A lysine in the glycine-rich phosphate-binding loop is the landmark of this site on shikimate kinase, the target of these designs.

Target sequence: MVDGIALIGFMGCGKSTVGKELARRLNYHFIDLDTAIEHGEQMHIPQIFAQFSEQYFRDLEHQYLTEQRPHRVVLSCGGGLPIFARNAQLLQENWCTVFLDCSFEACYRRICHSTRPLVQNSTPDQLRALYDSRRPLYENCCSLQIAADSSPFAVAGDIIKQLRLHRH

The starting minibinder, 80 residues long: QSYAEIFSPDGGSPEAIQRLIQTALDLIEEFDAADARESSDEIEEDKSILRDLIMVLFRAIGENGAADEAQRQYRERKAQ

Computed backbone of the complex, before any changes:
Amino acid sequence: MVDGIALIGFMGCGKSTVGKELARRLNYHFIDLDTAIEHGEQMHIPQIFAQFSEQYFRDLEHQYLTEQRPHRVVLSCGGGLPIFARNAQLLQENWCTVFLDCSFEACYRRICHSTRPLVQNSTPDQLRALYDSRRPLYENCCSLQIAADSSPFAVAGDIIKQLRLHRH
Amino acid sequence: QSYAEIFSPDGGSPEAIQRLIQTALDLIEEFDAADARESSDEIEEDKSILRDLIMVLFRAIGENGAADEAQRQYRERKAQ
């Protein structure tokens, strides 16, 4: 069994809900990297972007990723983390990286429900274009690609099954 | 990239950027309050989506240099 599992995927794919269920079933710790950054910096990420630069945040993100020990951990990664080559390389080298491949339609419903004030004037076409542009980067970074439209329980079970098949 | 203009209702002015950031902070505070009352996996997923979306919006706007001025304005307000 691989000791460190990283979850990647588009916003709304279930990284937190699947990640917590997976960690529970493996008796691993669950860590959300963005939450760890906010706790360590004592700032919410929108505040970090408002006071500093995107590059500043991406340097923090890389630092926090580097400091994670891939030992009995399920790590939820922000949707933009794998876009940066130095992060994708760390995931490929040190983690079993699982791409949660959730349909655009399911992701879009969650995005609209969760963040309506920010997206109420956007069309689904803009978010679909982003989804399509990011999908190859997730595919190229991952060790496993798992269909993620099902319940968190079912998706976590599929991940465990695939991890056991790849041990051999 | 056209996403800066599409994702910003006001075309990426420093004032529009600050409003988007403040809206995101207000939403996080609402989620934190709900989480303190009764935590759920849905709230955590909502927070994750919000963080990812604000990063996308800020990057798109930053492509035009407007982010630097928005950051200066934010810092000035916080210093007062």
């Amino acid at each position: 069994m691989v000791d460190g599992i990283a979850l990647i995927g588009f916003m709304g794919c279930g990284k937190s809900t699947v990640g917590k269920e997976l960690a529970r079933r493996l008796n691993y710790h669950f860590i959300d990297l963005d939450t760890a950054i906010e706790h360590g910096e004592q700032m919410h990420i929108p505040q970090i972007f408002a006071q500093f630069s995107e590059q500043y945040f991406r340097d923090l993100e890389h630092q926090y990723l580097t400091e994670q020990r891939p030992h009995r951990v399920v790590l939820s990664c922000g949707g933009g983390l794998p876009i940066f080559a130095r992060n994708a390389q760390l995931l490929q080298e040190n983690w079993c990286t699982v791409f949660l491949d959730c349909s655009f339609e399911a992701c879009y419903r969650r995005i609209c429900h969760s963040t309506r004030p920010l997206v109420q004037n956007s069309t689904p076409d803009q978010l679909r274009a982003l989804y399509d542009s990011r999908r190859p980067l997730y595919e190229n970074c991952c060790s496993l690609q798992i269909a993620a439209d099902s319940s968190p329980f079912a998706v976590a079970g599929d991940i465990i099954k695939q991890l056991r098949l790849h041990r051999h | 990239q056209s996403y800066a203009e599409i994702f910003s209702p006001d075309g990426g002015s420093p004032e529009a950027i600050q409003r988007l950031i403040q809206t995101a902070l207000d939403l996080i505070e609402e989620f934190d309050a709900a989480d303190a009352r009764e935590s759920s996996d849905e709230i955590e997923e909502d927070k994750s989506i919000l963080r990812d979306l604000i990063m996308v919006l800020f990057r798109a706007i930053g492509e035009n240099g407007a982010a630097d001025e928005a950051q200066r304005q934010y810092r000035e307000r916080k210093a007062q």

Every structure and every effect on binding described here was computed, not measured. In the starting model, binder helix 3 lay against that lysine, Lys15, and its loop, while helices 1, 2 and 4 reached the surfaces around target Gln126, Leu118, Pro46 and Ala50. Each design introduced replacements into the template, meaning the best design up to that point.

## Design 1: E45N

E45N was predicted to bind far worse. Binder Glu45, on helix 3, had hydrogen-bonded to the backbone of target Gly14 and Ser16, whereas the asparagine variant could not be placed reliably. A loop that holds phosphate should suit a carboxylate, and a shorter, neutral amide was probably a poor substitute.

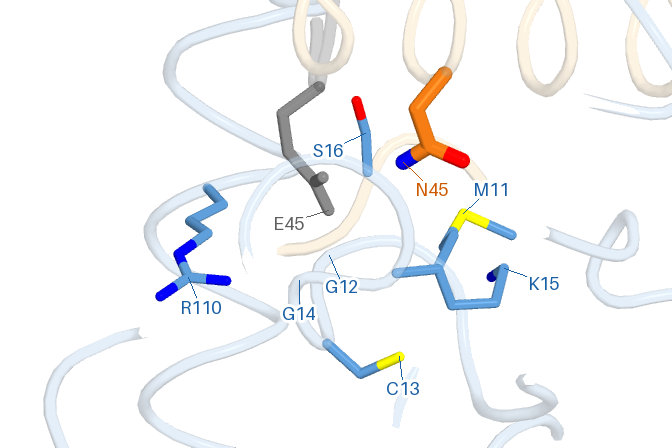
E45N overlaid on the earlier pose near target Gly14, Lys15 and Ser16, with the old side chain gray, the new one orange and target residues blue. Dashes in these pictures mark polar contacts in a single prediction; only those that persist from model to model count as bonds in the text.

## Design 2: Y3F

The helix 1 replacement Y3F was predicted to be neutral and was not kept. Binder Tyr3 had only grazed target Leu130, while phenylalanine settled against Val119, Ser122 and Leu127. Removing the hydroxyl suited that largely nonpolar patch chemically, but the added packing brought no evident advantage.

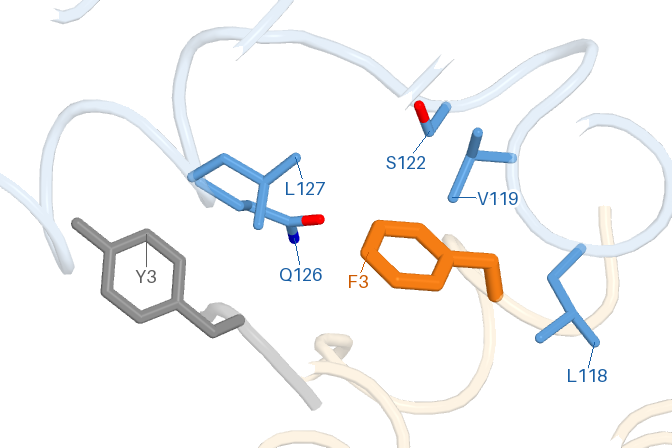
Y3F near target Val119, Ser122 and Leu127, with the old binder overlaid on the new pose.

## Design 3: T23A, E45T, R59Y

Predicted binding was weaker with T23A, E45T and R59Y. Binder Ala23 scarcely reached target Leu118, Thr45 lost the hydrogen bonds to the loop, and Tyr59 still touched target Glu54 but could not form arginine's salt bridge. Binder Asp52 also left target Gly78. Any of these losses could have contributed.

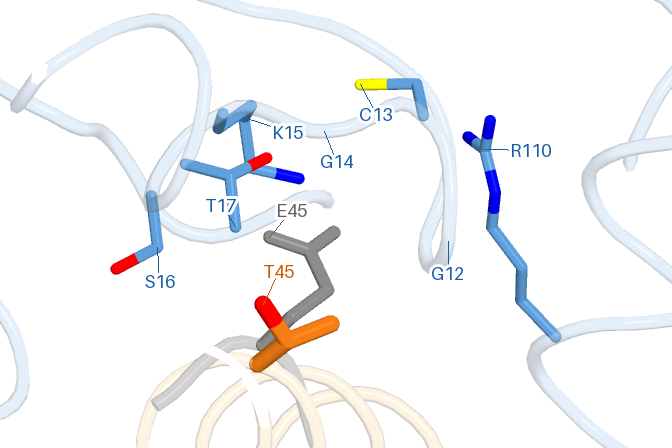
E45T beside target Gly14, Ser16 and Thr17.

## Design 4: Q22E, E44D, M55Q

Together, Q22E, E44D and M55Q left predicted binding about the same, so the template stood. Binder position 22 had no lasting contact either way, and Asp44 gained a salt bridge to target Lys20. Gln55 gave up methionine's contact with target Ile45 but hydrogen-bonded to Arg58. These polar gains may have been offset, since binder Asp32 also lost its hydrogen bond to target His44.

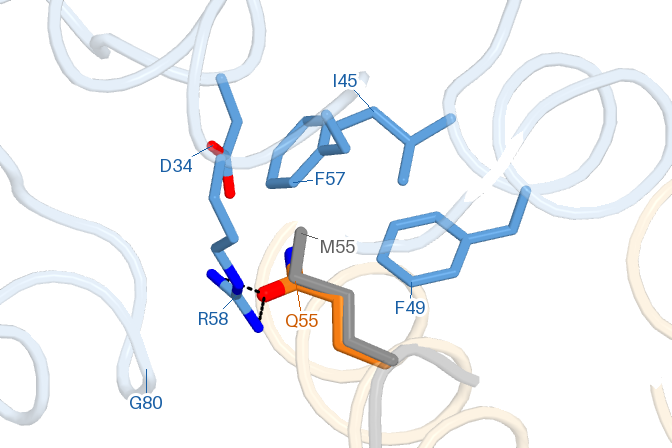
M55Q among target Ile45, Phe49, Phe57 and Arg58.

## Design 5: I28L

I28L, on helix 2, was predicted to be neutral and was not adopted. Leucine kept isoleucine's contact with target Pro46 but not with His44, suggesting that this spot tolerated a differently branched hydrophobic side chain.

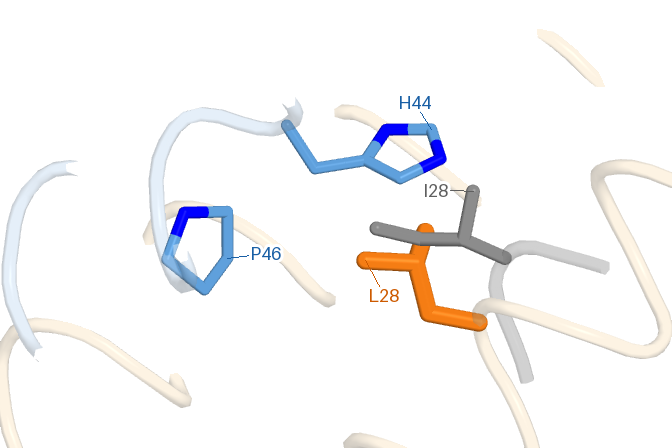
I28L beside target His44 and Pro46.

## Design 6: L20Y, E45N, L50M

The combination of L20Y, E45N and L50M was predicted to be strongly deleterious. Binder Leu20 and Leu50 had rested on target Leu118 and Thr115, respectively, but the new complex was too uncertain to interpret. E45N had done similar damage alone, so the result said little about the other replacements.

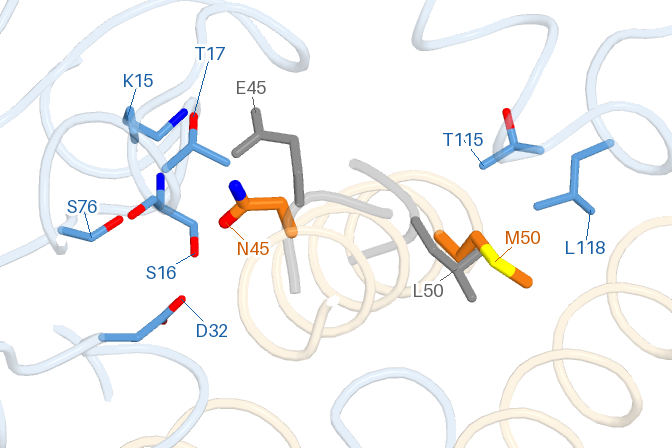
E45N and L50M overlaid on the earlier pose, near target Ser16, Thr17 and Thr115.

## Design 7: I49V, L53F, Y74N

With I49V, L53F and Y74N, predicted binding was far weaker, and no dependable arrangement emerged. Binder Ile49 had fitted among target Gly12, Arg110, Ile111 and Ser114; Leu53 among Met11, Thr115, Leu118 and Val119; and Tyr74 against Ala50 and Gln51. Phenylalanine may have crowded its niche while the smaller residues left gaps, but their effects were not separated.

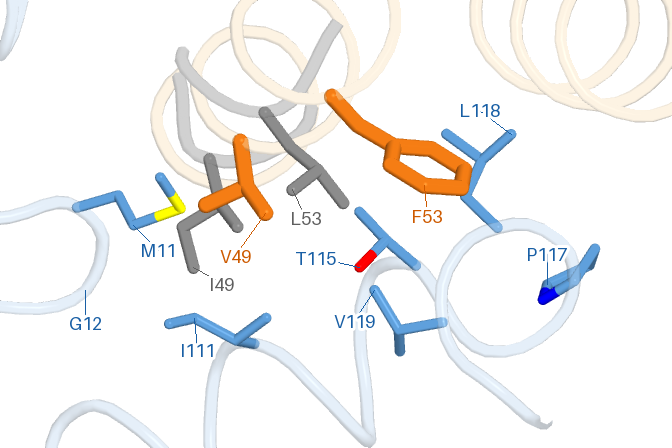
I49V and L53F overlaid on the earlier pose, near target Met11, Ile111 and Leu118.

## Design 8: D52E, M55Q, A67L

The design carrying D52E, M55Q and A67L was predicted to bind better and became the template. Binder Glu52 preserved aspartate's salt bridge to target Lys15 and hydrogen bond to the Gly79 backbone, but no longer sat close to the negative charge of Asp34. Binder Gln55 hydrogen-bonded to target Asp34 and Arg58, while Leu67 made no stable contact. Elsewhere, binder Asp32 parted from target His44, and binder Arg51 from target Asp32.

Relief of charge repulsion and better polar pairing were plausible reasons for the gain, although no replacement could be credited alone.

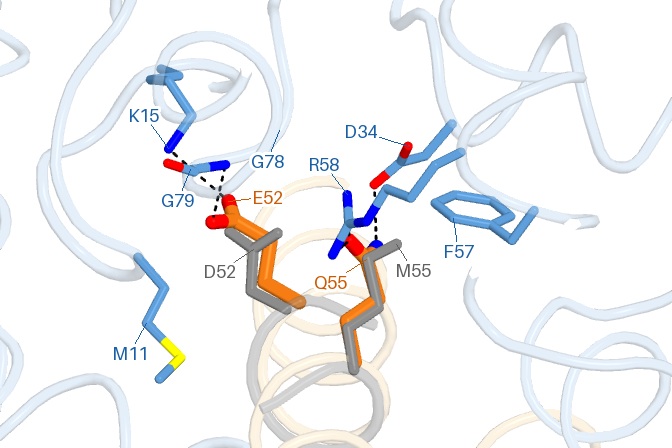
D52E and M55Q among target Lys15, Asp34, Arg58 and Gly79.

## Design 9: L50F, E52M, R75M

Adding L50F, E52M and R75M made predicted binding much weaker and left the binder's placement uncertain. Methionine could reproduce neither Glu52's salt bridge to target Lys15 nor Arg75's hydrogen bond to the backbone of target Gln51. The bulkier Phe50 may also have fitted poorly against target Thr115.

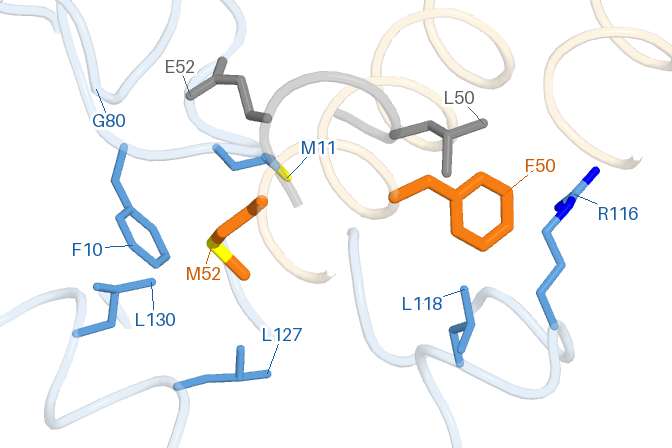
E52M and L50F with target Met11, Arg116 and Leu118.

## Design 10: L27V, E44D, V56I

L27V, E44D and V56I were predicted to be deleterious as a set. Binder Asp44 again formed a salt bridge with target Lys20, and Ile56 retained valine's contacts with target Met11 and Leu130. However, both the shortened Val27 and the unchanged Leu53 lost touch with target Leu118. That lost hydrophobic packing may have outweighed the new charge pair.

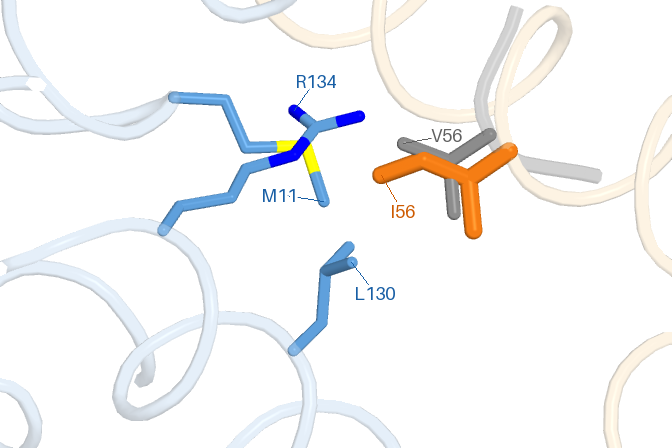
V56I near target Met11, Leu130 and Arg134.

## Design 11: Q71H

Q71H, on helix 4, was predicted to bind worse. Like glutamine, histidine hydrogen-bonded to the backbone of target Phe49 and Phe52 and leaned on Ala50. Binder Leu20 even gained contact with target Leu118, and binder Arg59 moved clear of the like-charged target Arg134. The contacts did not explain this outcome.

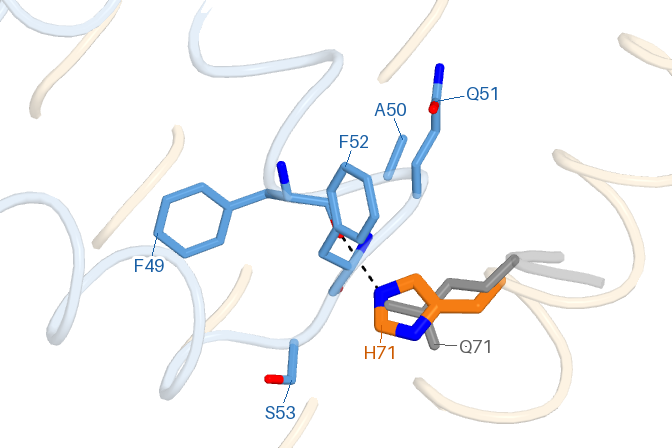
Q71H beside target Phe49, Ala50 and Phe52.

## Design 12: Q71V

Predicted binding was far weaker with Q71V. Valine still touched target Ala50, but its nonpolar side chain could not hydrogen-bond to the Phe49 and Phe52 backbone. This probably explained why it fared worse than histidine, though histidine's result suggested that glutamine's shape or flexibility mattered too.

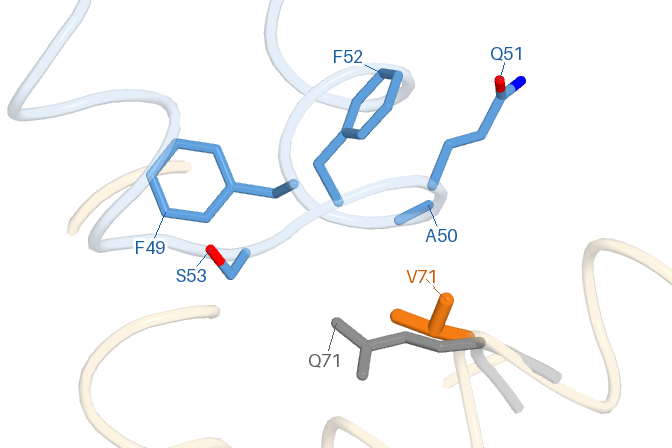
Q71V beside target Phe49, Ala50 and Phe52.

## Design 13: Y3L, L25F, E52R

A design with Y3L, L25F and E52R was predicted to bind much worse, and its docking was unreliable. In the template, binder Tyr3 had touched target Leu127, and Leu25 had lain against target His44, Pro46 and Gln47. Arginine at binder position 52 would bring a positive charge toward target Lys15, making it the obvious suspect, though it was never tested alone.

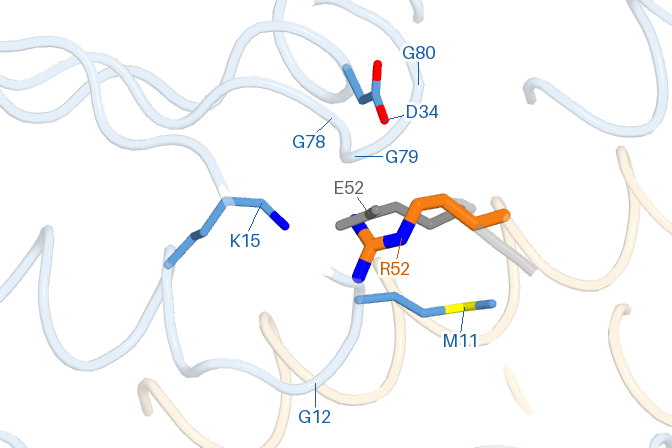
E52R overlaid on the earlier pose, near target Lys15, Asp34 and Gly79.

## Design 14: A34L

A34L, on helix 2, was predicted to be strongly beneficial and was carried forward. Neither alanine nor leucine made a persistent target contact, but the binder shifted. Its Tyr3 now lay against target Leu130 and hydrogen-bonded to Arg134, and the backbone of its Ile6 hydrogen-bonded to target Gln126. Meanwhile, binder Ile21, Thr23 and Ala24 released target Ala50, Leu118 and Pro46, respectively. The benefit was presumably indirect, perhaps arising from altered packing between the binder's own helices.

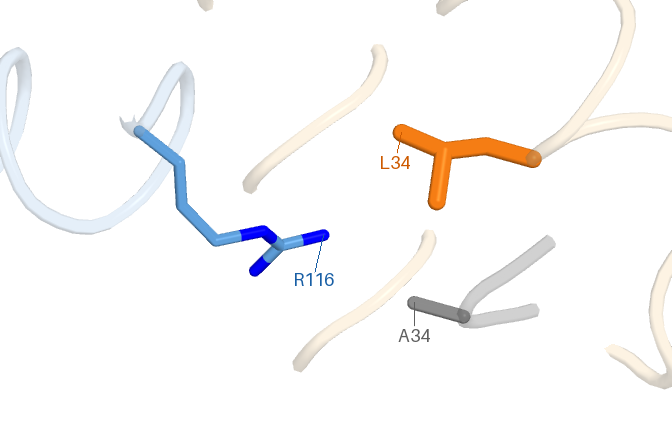
A34L with target Arg116, the old binder overlaid on the new pose.

## Design 15: L34M

L34M was predicted to bind about as well as the template, so leucine stayed. Methionine only brushed target Ser114. Its similar performance fitted the idea that a larger nonpolar residue here acted through the binder's shape.

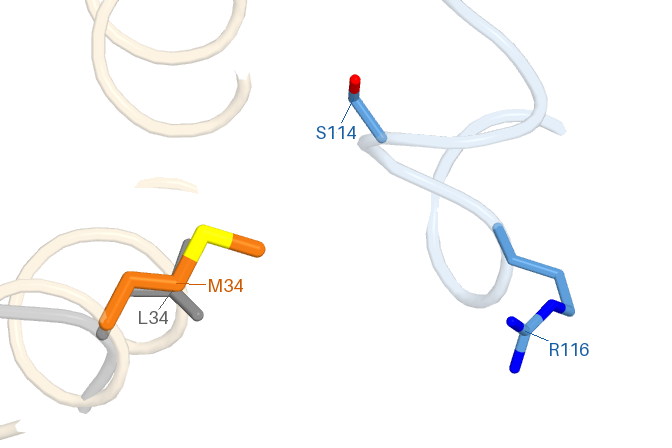
L34M near target Ser114 and Arg116.

## What the predictions favored

The best design overall was design 14, which carried A34L, D52E, M55Q and A67L and was predicted to bind far better than the start.

Final sequence: QSYAEIFSPDGGSPEAIQRLIQTALDLIEEFDALDARESSDEIEEDKSILRELIQVLFRAIGENGALDEAQRQYRERKAQ

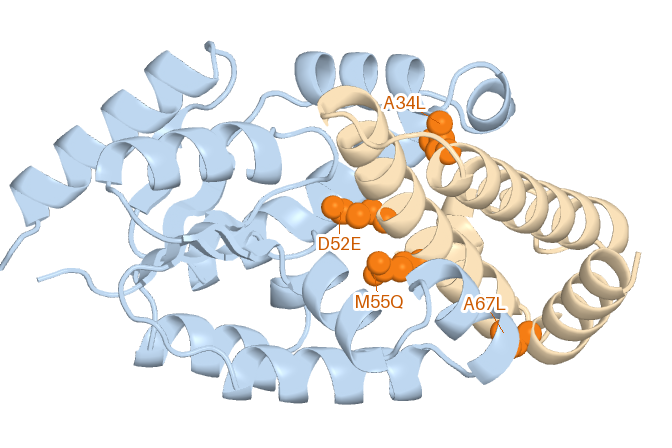
The final complex, with the target pale blue, the binder pale orange and side chains that differ from the start as orange spheres.

The predictions favored an interface centered on binder helix 3. Position 52 suited an acid, with glutamate reaching target Lys15 and the Gly79 backbone while avoiding Asp34. Binder Gln55 combined packing on target Ile45 and Phe49 with a hydrogen bond to Arg58. The binder's aliphatic Ile49, Leu53 and Val56 covered target Ile111, Met11 and Leu130, and its Asp41, Arg51 and Arg59 paired with target Lys20, Glu38 and Glu54, although none of these was tested singly.

On the flanking helices, the models preferred glutamine at binder position 71, to engage the target backbone, and leucine or methionine over alanine at 34. Conservative replacements at 3 and 28 were tolerated in the starting design.

The clearest replacements to avoid were histidine or valine at 71 and asparagine at 45, even though Glu45 had no steady target contact in the final model. With less certainty, since the replacements came in groups, the predictions also argued against removing or reversing the charge at 52, putting an aromatic ring at 50 or 53, and thinning the packing around target Leu118.